The target is the SCP2 domain-containing protein from Neobacillus massiliamazoniensis.

Target sequence: MDEAVQTFINELKGREDLLQLVTNTEFQLSFFCGNQIFRMAFQNGDVFLLYEEDELLMNNKISGKQKELEELLEGKETLRSLMRKKQLMVSAPFRTILLLESIFYLTKASGSLREII

Starting binder: MSELERLFEEAFEEYRENEEEEEEEEEEEEEESVFSVIKSLFLEQSKNNPGLSKELAKALLKLYASFYKDLQ

All structures and binding effects described here come from prediction, not measurement.

The first variant of the binder is Leu41→Lys + Glu44→Gln + Leu71→Phe. In the parent, the starting design, the leucines pack on target Leu98 and Phe94 respectively, and Glu44 forms a salt bridge with target Arg95. Predicted affinity falls. No reliable bound pose emerges, possibly because a charge enters a nonpolar contact while the salt bridge loses its acid.

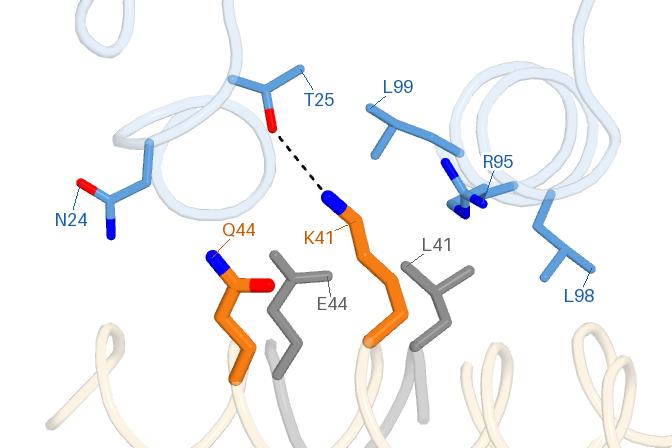
Leu41→Lys and Glu44→Gln near target Arg95 and Leu98, with old side chains gray, new ones orange and target residues blue. Only one of the repeated predictions is pictured each time, with dashes for its possible hydrogen bonds; only those that persist from model to model count as bonds in the text.

Next comes Gln45→Met + Leu63→Glu + Tyr64→Gln + Ser66→Tyr. Gln45 hydrogen-bonds to the backbone of target Leu21, and Ser66 to target Arg80; Leu63 and Tyr64 cover the target helix bearing Leu98, Ser102 and Tyr105. The variant ranks lower. Its placement is uncertain, but polar side chains at 63 and 64 plausibly suit that helix poorly.

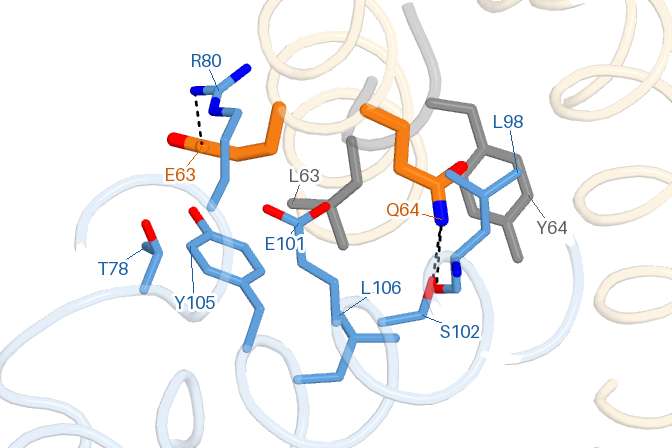
Leu63→Glu and Tyr64→Gln beside target Leu98, Ser102 and Tyr105.

In Asn49→Tyr + Tyr64→Thr + Phe67→Trp, the original residues touch target Gln20, Leu98 and a patch around Phe94 and Ile97, respectively. The predicted effect is negative. The model cannot place this binder confidently; threonine may be too short, or tryptophan too bulky.

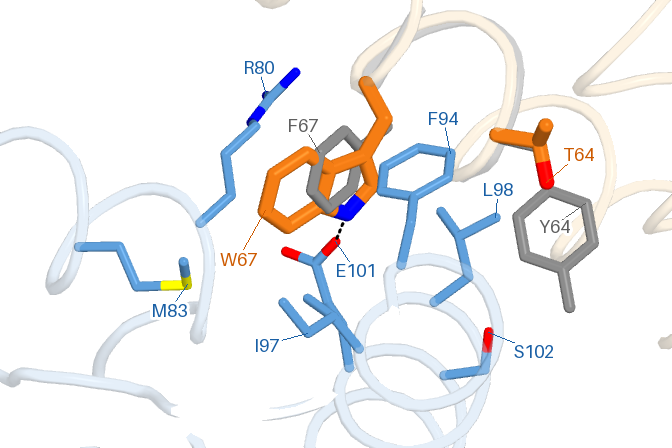
Phe67→Trp and Tyr64→Thr near target Phe94, Ile97 and Leu98.

Asn49→Thr + Leu56→Ile + Leu60→Met + Leu63→Ile alters a loop and the binder's third helix, where the parent touches target Gln20, Asp17, Leu21 and Tyr105, in that order. Predicted affinity rises, and this variant becomes the parent. On the target, Thr49 now also reaches Leu21, Ile56 adds Leu18 and Leu113, Met60 adds Ser102, and Ile63 adds Glu101. Reshaping the side chains while keeping the helix face nonpolar probably improves the fit, though the credit is shared.

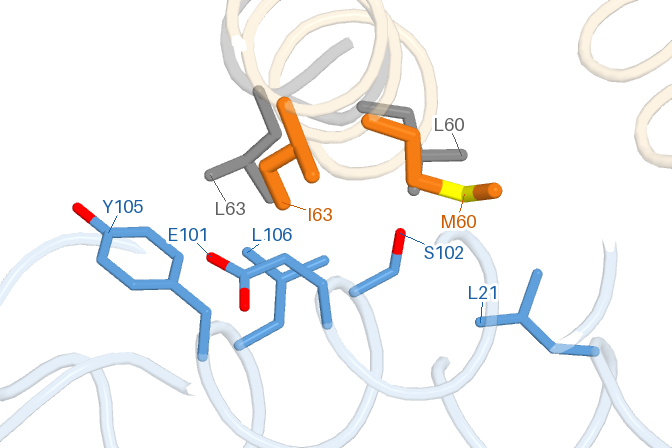
Leu63→Ile and Leu60→Met against target Leu21, Glu101, Ser102 and Tyr105.

Glu55→Asn + Met60→His + Phe67→Ala replaces residues resting on target Leu113, Leu21 and the Phe94 patch, respectively. This set is predicted to destabilize the complex. No dependable pose results, and alanine likely leaves a gap where the ring sat.

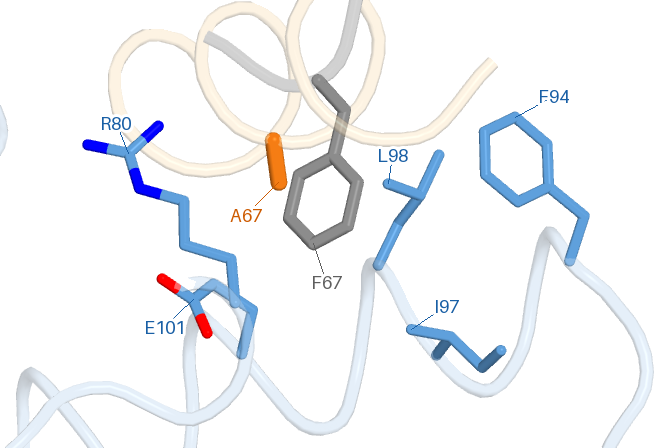
Phe67→Ala amid target Arg80, Phe94, Ile97, Leu98 and Glu101.

With Glu44→Gln + Gly51→Leu + Ile56→Val + Leu71→Met, the contacts involved are the salt bridge to target Arg95, a faint touch on Gln20, and packing on Leu18 and Phe94. The variant ranks lower. Its binding mode is unresolved, although the recurrence of Gln44 casts suspicion on the missing charge.

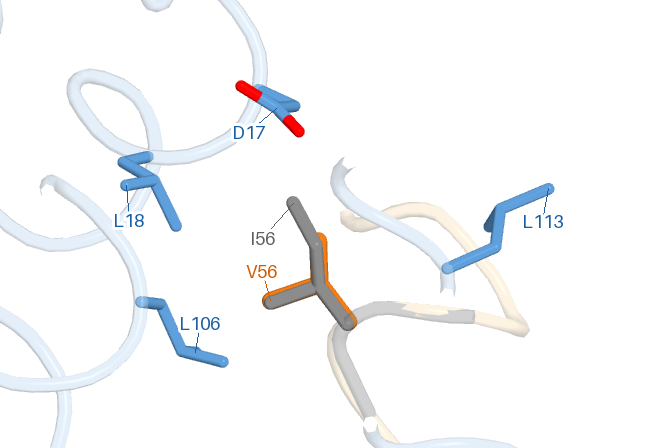
Ile56→Val near target Asp17, Leu18 and Leu113.

Consider Leu41→Phe + Ser66→Ala + Phe67→Tyr. Leu41 lies on target Phe94, Arg95 and Leu98, Ser66 meets target Arg80, and Phe67 fills the patch between them. The combination is predicted to stabilize the complex and is carried forward. Tyr67 keeps the ring's packing and gains a hydrogen bond to target Glu101, while Phe41 lies on Arg95 and Leu98 and Ala66 still touches Arg80. The hydroxyl is an appealing explanation, but it is not tested alone.

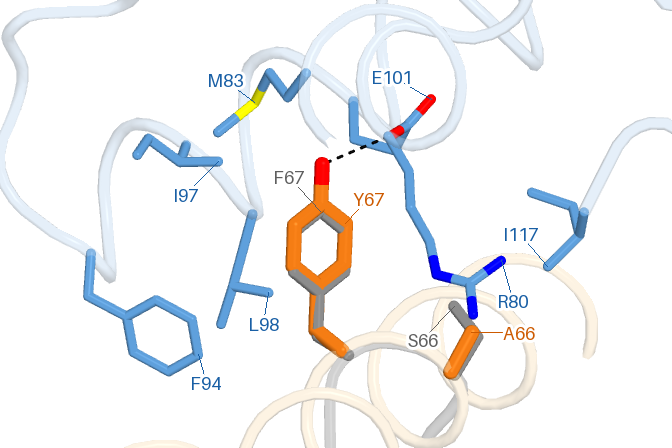
Phe67→Tyr and Ser66→Ala near target Arg80, Phe94 and Glu101.

Ile38→Leu + Gly51→Lys + Ile56→Ser changes residues that respectively pack on target Phe94, graze Gln20, and cover Asp17 and Leu18. Predicted affinity falls. Leu38 keeps its contact and Lys51 gains a salt bridge to target Glu16, but Ser56 leaves Asp17 and Leu18 for Leu106. An exposed ion pair may not repay the lost hydrophobic packing.

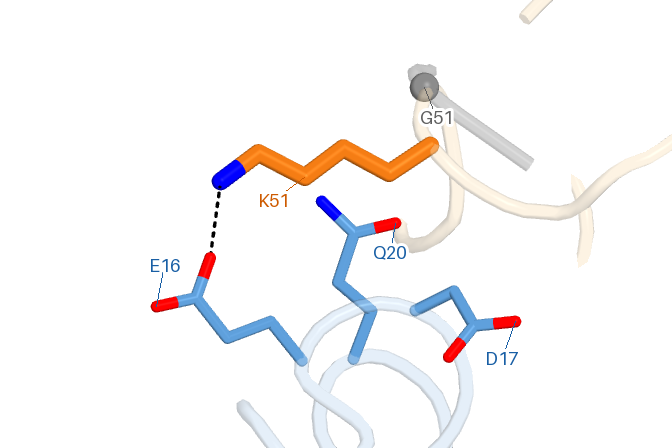
Gly51→Lys beside target Glu16, Asp17 and Gln20.

In Val34→Gly + Glu44→Ala + Ala59→Trp, the valine starts on target Phe94, the glutamate pairs with Arg95, and the alanine only brushes Leu106. The predicted effect is negative. Trp59 spreads across target Tyr105, Leu106, Arg114 and Ile117, but positions 34 and 44 lose contact. The added surface apparently cannot offset those losses, and glycine may also loosen the helix.

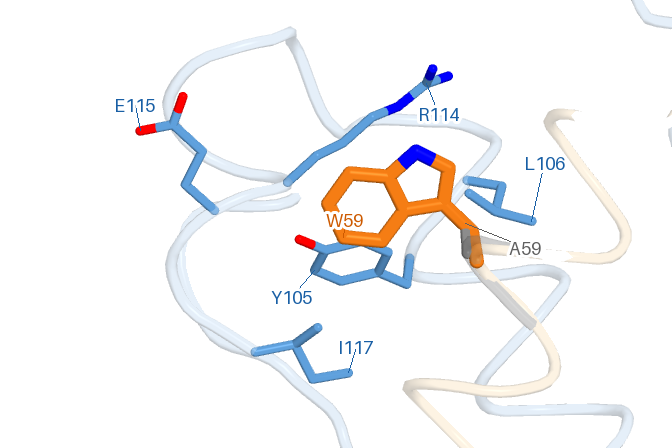
Ala59→Trp near target Tyr105, Leu106, Arg114 and Ile117.

Ser40→Tyr + Ile63→His + Asp70→Tyr acts on a marginal contact with target Arg95, packing around target Tyr105, and salt bridges to target Arg80 and Arg84. Predicted affinity falls sharply. The pose becomes unreliable, plausibly because the two arginines lose their acid and position 63 turns polar.

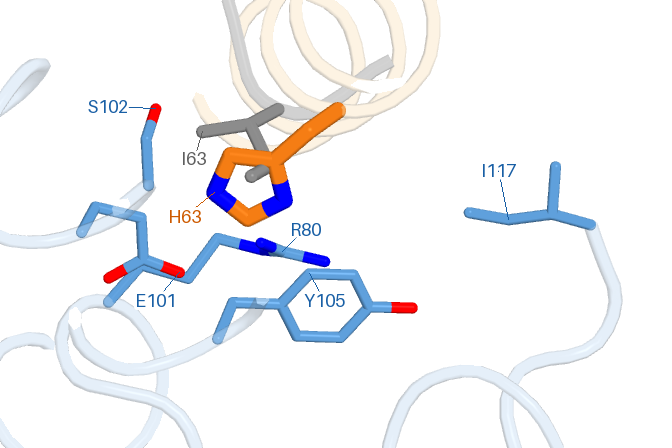
Ile63→His beside target Glu101, Ser102 and Tyr105.

For Phe41→Asp + Thr49→Asn + Ala66→Ser, the parent's contacts are with target Arg95 and Leu98, Gln20, and Arg80, respectively. The variant ranks far lower. All the new residues find polar partners, including a salt bridge from Asp41 to Arg95, but position 41 no longer covers Leu98. Since the other replacements restore starting residues, a charge at this hydrophobic site is the likeliest cause.

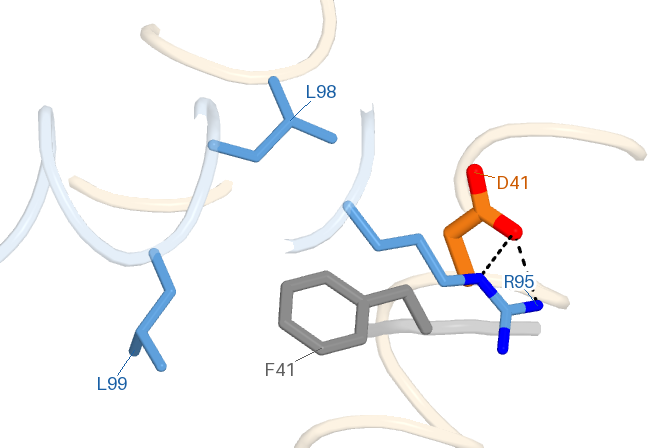
Phe41→Asp near target Arg95, Leu98 and Leu99.

Ile38→Val + Glu44→Pro + Ala66→Pro + Tyr67→Asp replaces helical residues touching target Phe94, Arg95, Arg80 and the patch beside Glu101. It is predicted to destabilize the complex strongly. No trustworthy pose is found; prolines disrupt helices, and aspartate would put like charge near Glu101.

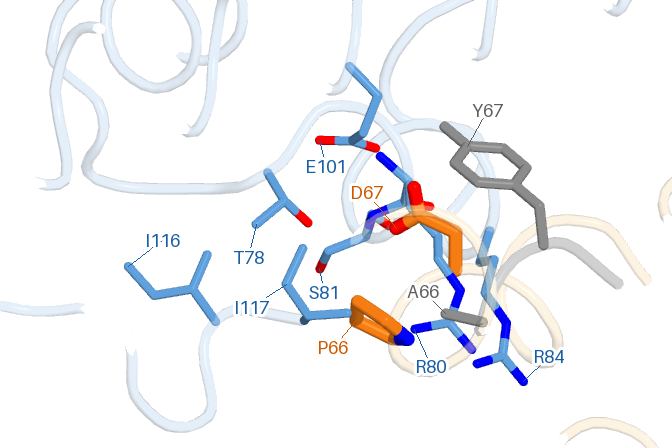
Tyr67→Asp and Ala66→Pro near target Arg80 and Glu101, with the variant superimposed on the parent's pose.

In Ser40→Thr + Phe41→Leu + Ala59→Val, the serine and alanine start with only light contact, while Phe41 packs on target Arg95 and Leu98. Predicted affinity falls. Val59 packs on target Tyr105 and Leu106, but Thr40 makes no lasting contact and Leu41 meets only Phe94. This suggests the larger ring covers the site better.

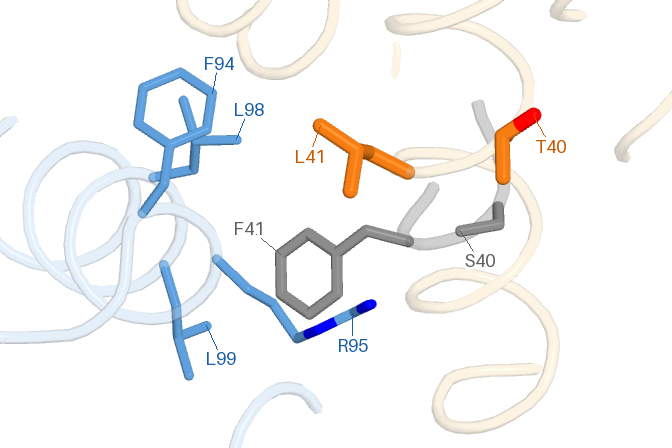
Phe41→Leu and Ser40→Thr near target Phe94, Arg95 and Leu98.

Now take Glu44→Tyr + Gln45→Asp + Tyr67→Leu. On the target, Glu44 pairs with Arg95, Gln45 skims Leu99, and Tyr67 packs around Phe94 while bonding to Glu101. The predicted effect is strongly negative. The binder has no well-defined position, perhaps because neither the salt bridge nor the tyrosine's hydrogen bond can form.

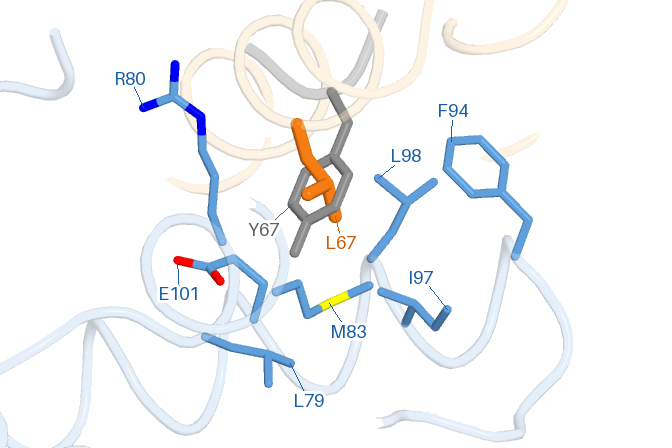
Tyr67→Leu amid target Arg80, Phe94, Ile97 and Glu101.

Glu44→Gln + Ile63→Thr + Asp70→Glu changes the acid facing target Arg95, the isoleucine on target Glu101, Ser102, Tyr105 and Ile117, and the acid facing target Arg80 and Arg84. The variant ranks much lower. Glu70 preserves its salt bridges, but Gln44 disengages and Thr63 retains only Glu101, so these latter replacements are the more probable causes.

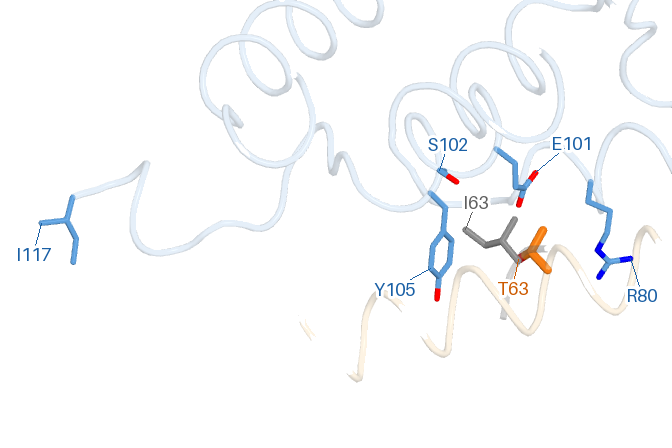
Ile63→Thr beside target Glu101, Ser102, Tyr105 and Ile117.

In Val37→Leu + Ile38→Leu + Gly51→Lys, the first two residues start on target Phe94, and the glycine lightly touches target Gln20. Predicted affinity rises, making this the new parent. Leu38 holds Phe94, Leu37 only grazes it, and Lys51 packs on Gln20. Binder Phe41 also reaches Phe94, and Gln45 regains its hydrogen bond to the backbone of target Leu21, suggesting a better-seated second helix. Leu38 and Lys51 ranked lower when accompanied by Ser56, which points to the serine as the earlier liability.

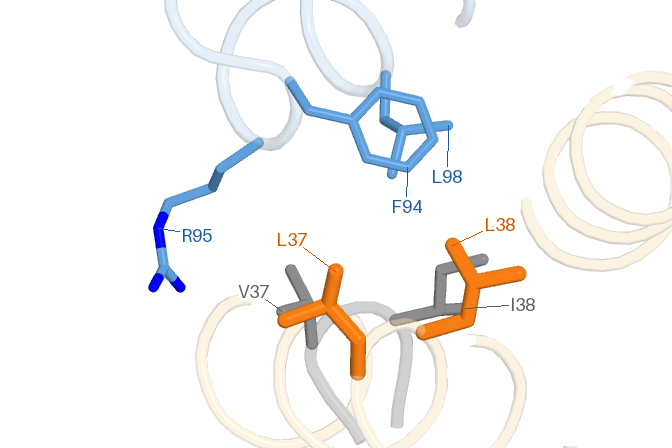
Ile38→Leu and Val37→Leu near target Phe94, Arg95 and Leu98.

Val34→Ile + Ser46→Val + Ile56→Ser changes two residues without stable target contacts, plus the isoleucine on target Asp17 and Leu18. The predicted effect is negative. Positions 34 and 46 remain unengaged, and Ser56 again trades its partners for target Leu106. Uncovering Leu18 probably outweighs the salt bridge that Lys51 gains with target Glu16.

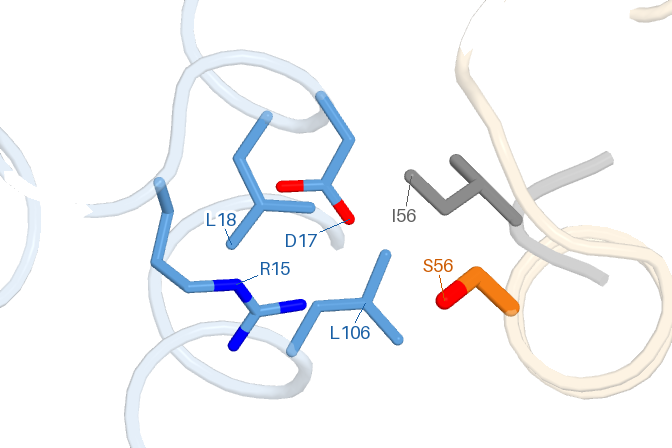
Ile56→Ser near target Arg15, Asp17, Leu18 and Leu106.

Of the residues in Glu20→Gly + Ile56→Ser + Ala65→Ile, only Ile56 steadily touches the target, at Asp17 and Leu18. This variant ranks lower. Ser56 shifts to target Leu106, the other two stay out of contact, and binder Gln45 lets go of target Leu21. The repeated pattern suggests that position 56 needs a substantial nonpolar side chain.

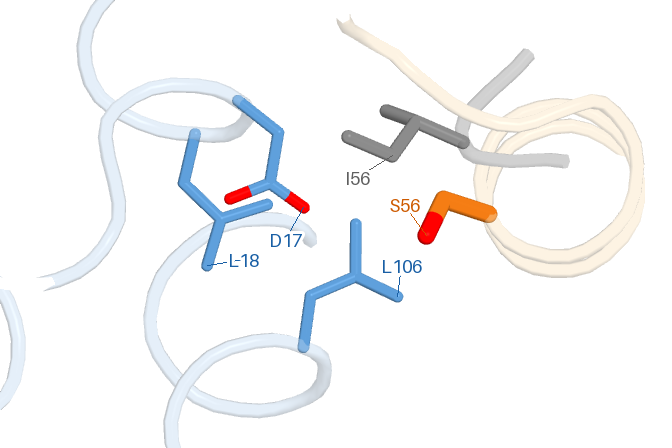
Ile56→Ser beside target Asp17, Leu18 and Leu106.

The best design is therefore the parent made by Val37→Leu + Ile38→Leu + Gly51→Lys, which also inherits Phe41, Thr49, Ile56, Met60, Ile63, Ala66 and Tyr67. It ranks far above the start, and its interface is predicted with confidence.

Final binder: MSELERLFEEAFEEYRENEEEEEEEEEEEEEESVFSLLKSFFLEQSKNTPKLSKEIAKAMLKIYAAYYKDLQ

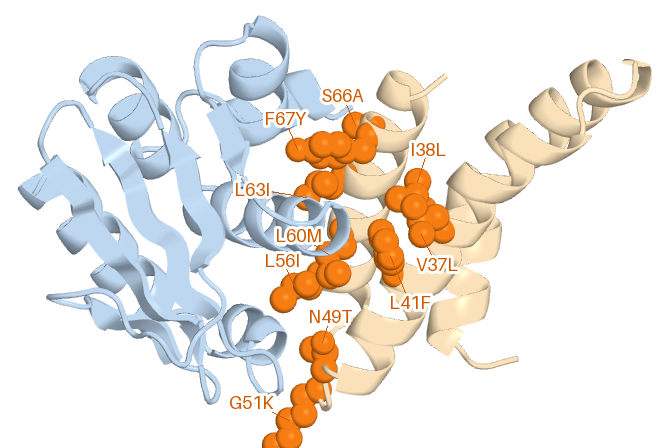
The whole final complex, with the target pale blue, the binder pale orange and side chains that differ from the start as orange spheres.

The predictions favor a hydrophobic face built from the binder's second and third helices. Binder Leu38, Phe41, Tyr64, Tyr67 and Leu71 cover the region around target Phe94 and Leu98, with Tyr67 also bonding to target Glu101. Binder Ile56, Met60 and Ile63 extend that face over target Leu18, Leu21 and Tyr105. Around it, the predictions favor acids at binder 44, for target Arg95, and at 70, for target Arg80 and Arg84, along with Gln45 bonding to the backbone of target Leu21.

Although replacements were always tested in groups, the predictions argue against charges at 41, polar side chains at 56, 60 or 63, losing the ring at 67, removing either acid, and prolines within the helices. New contacts at the rim do not appear to make up for lost packing at the center.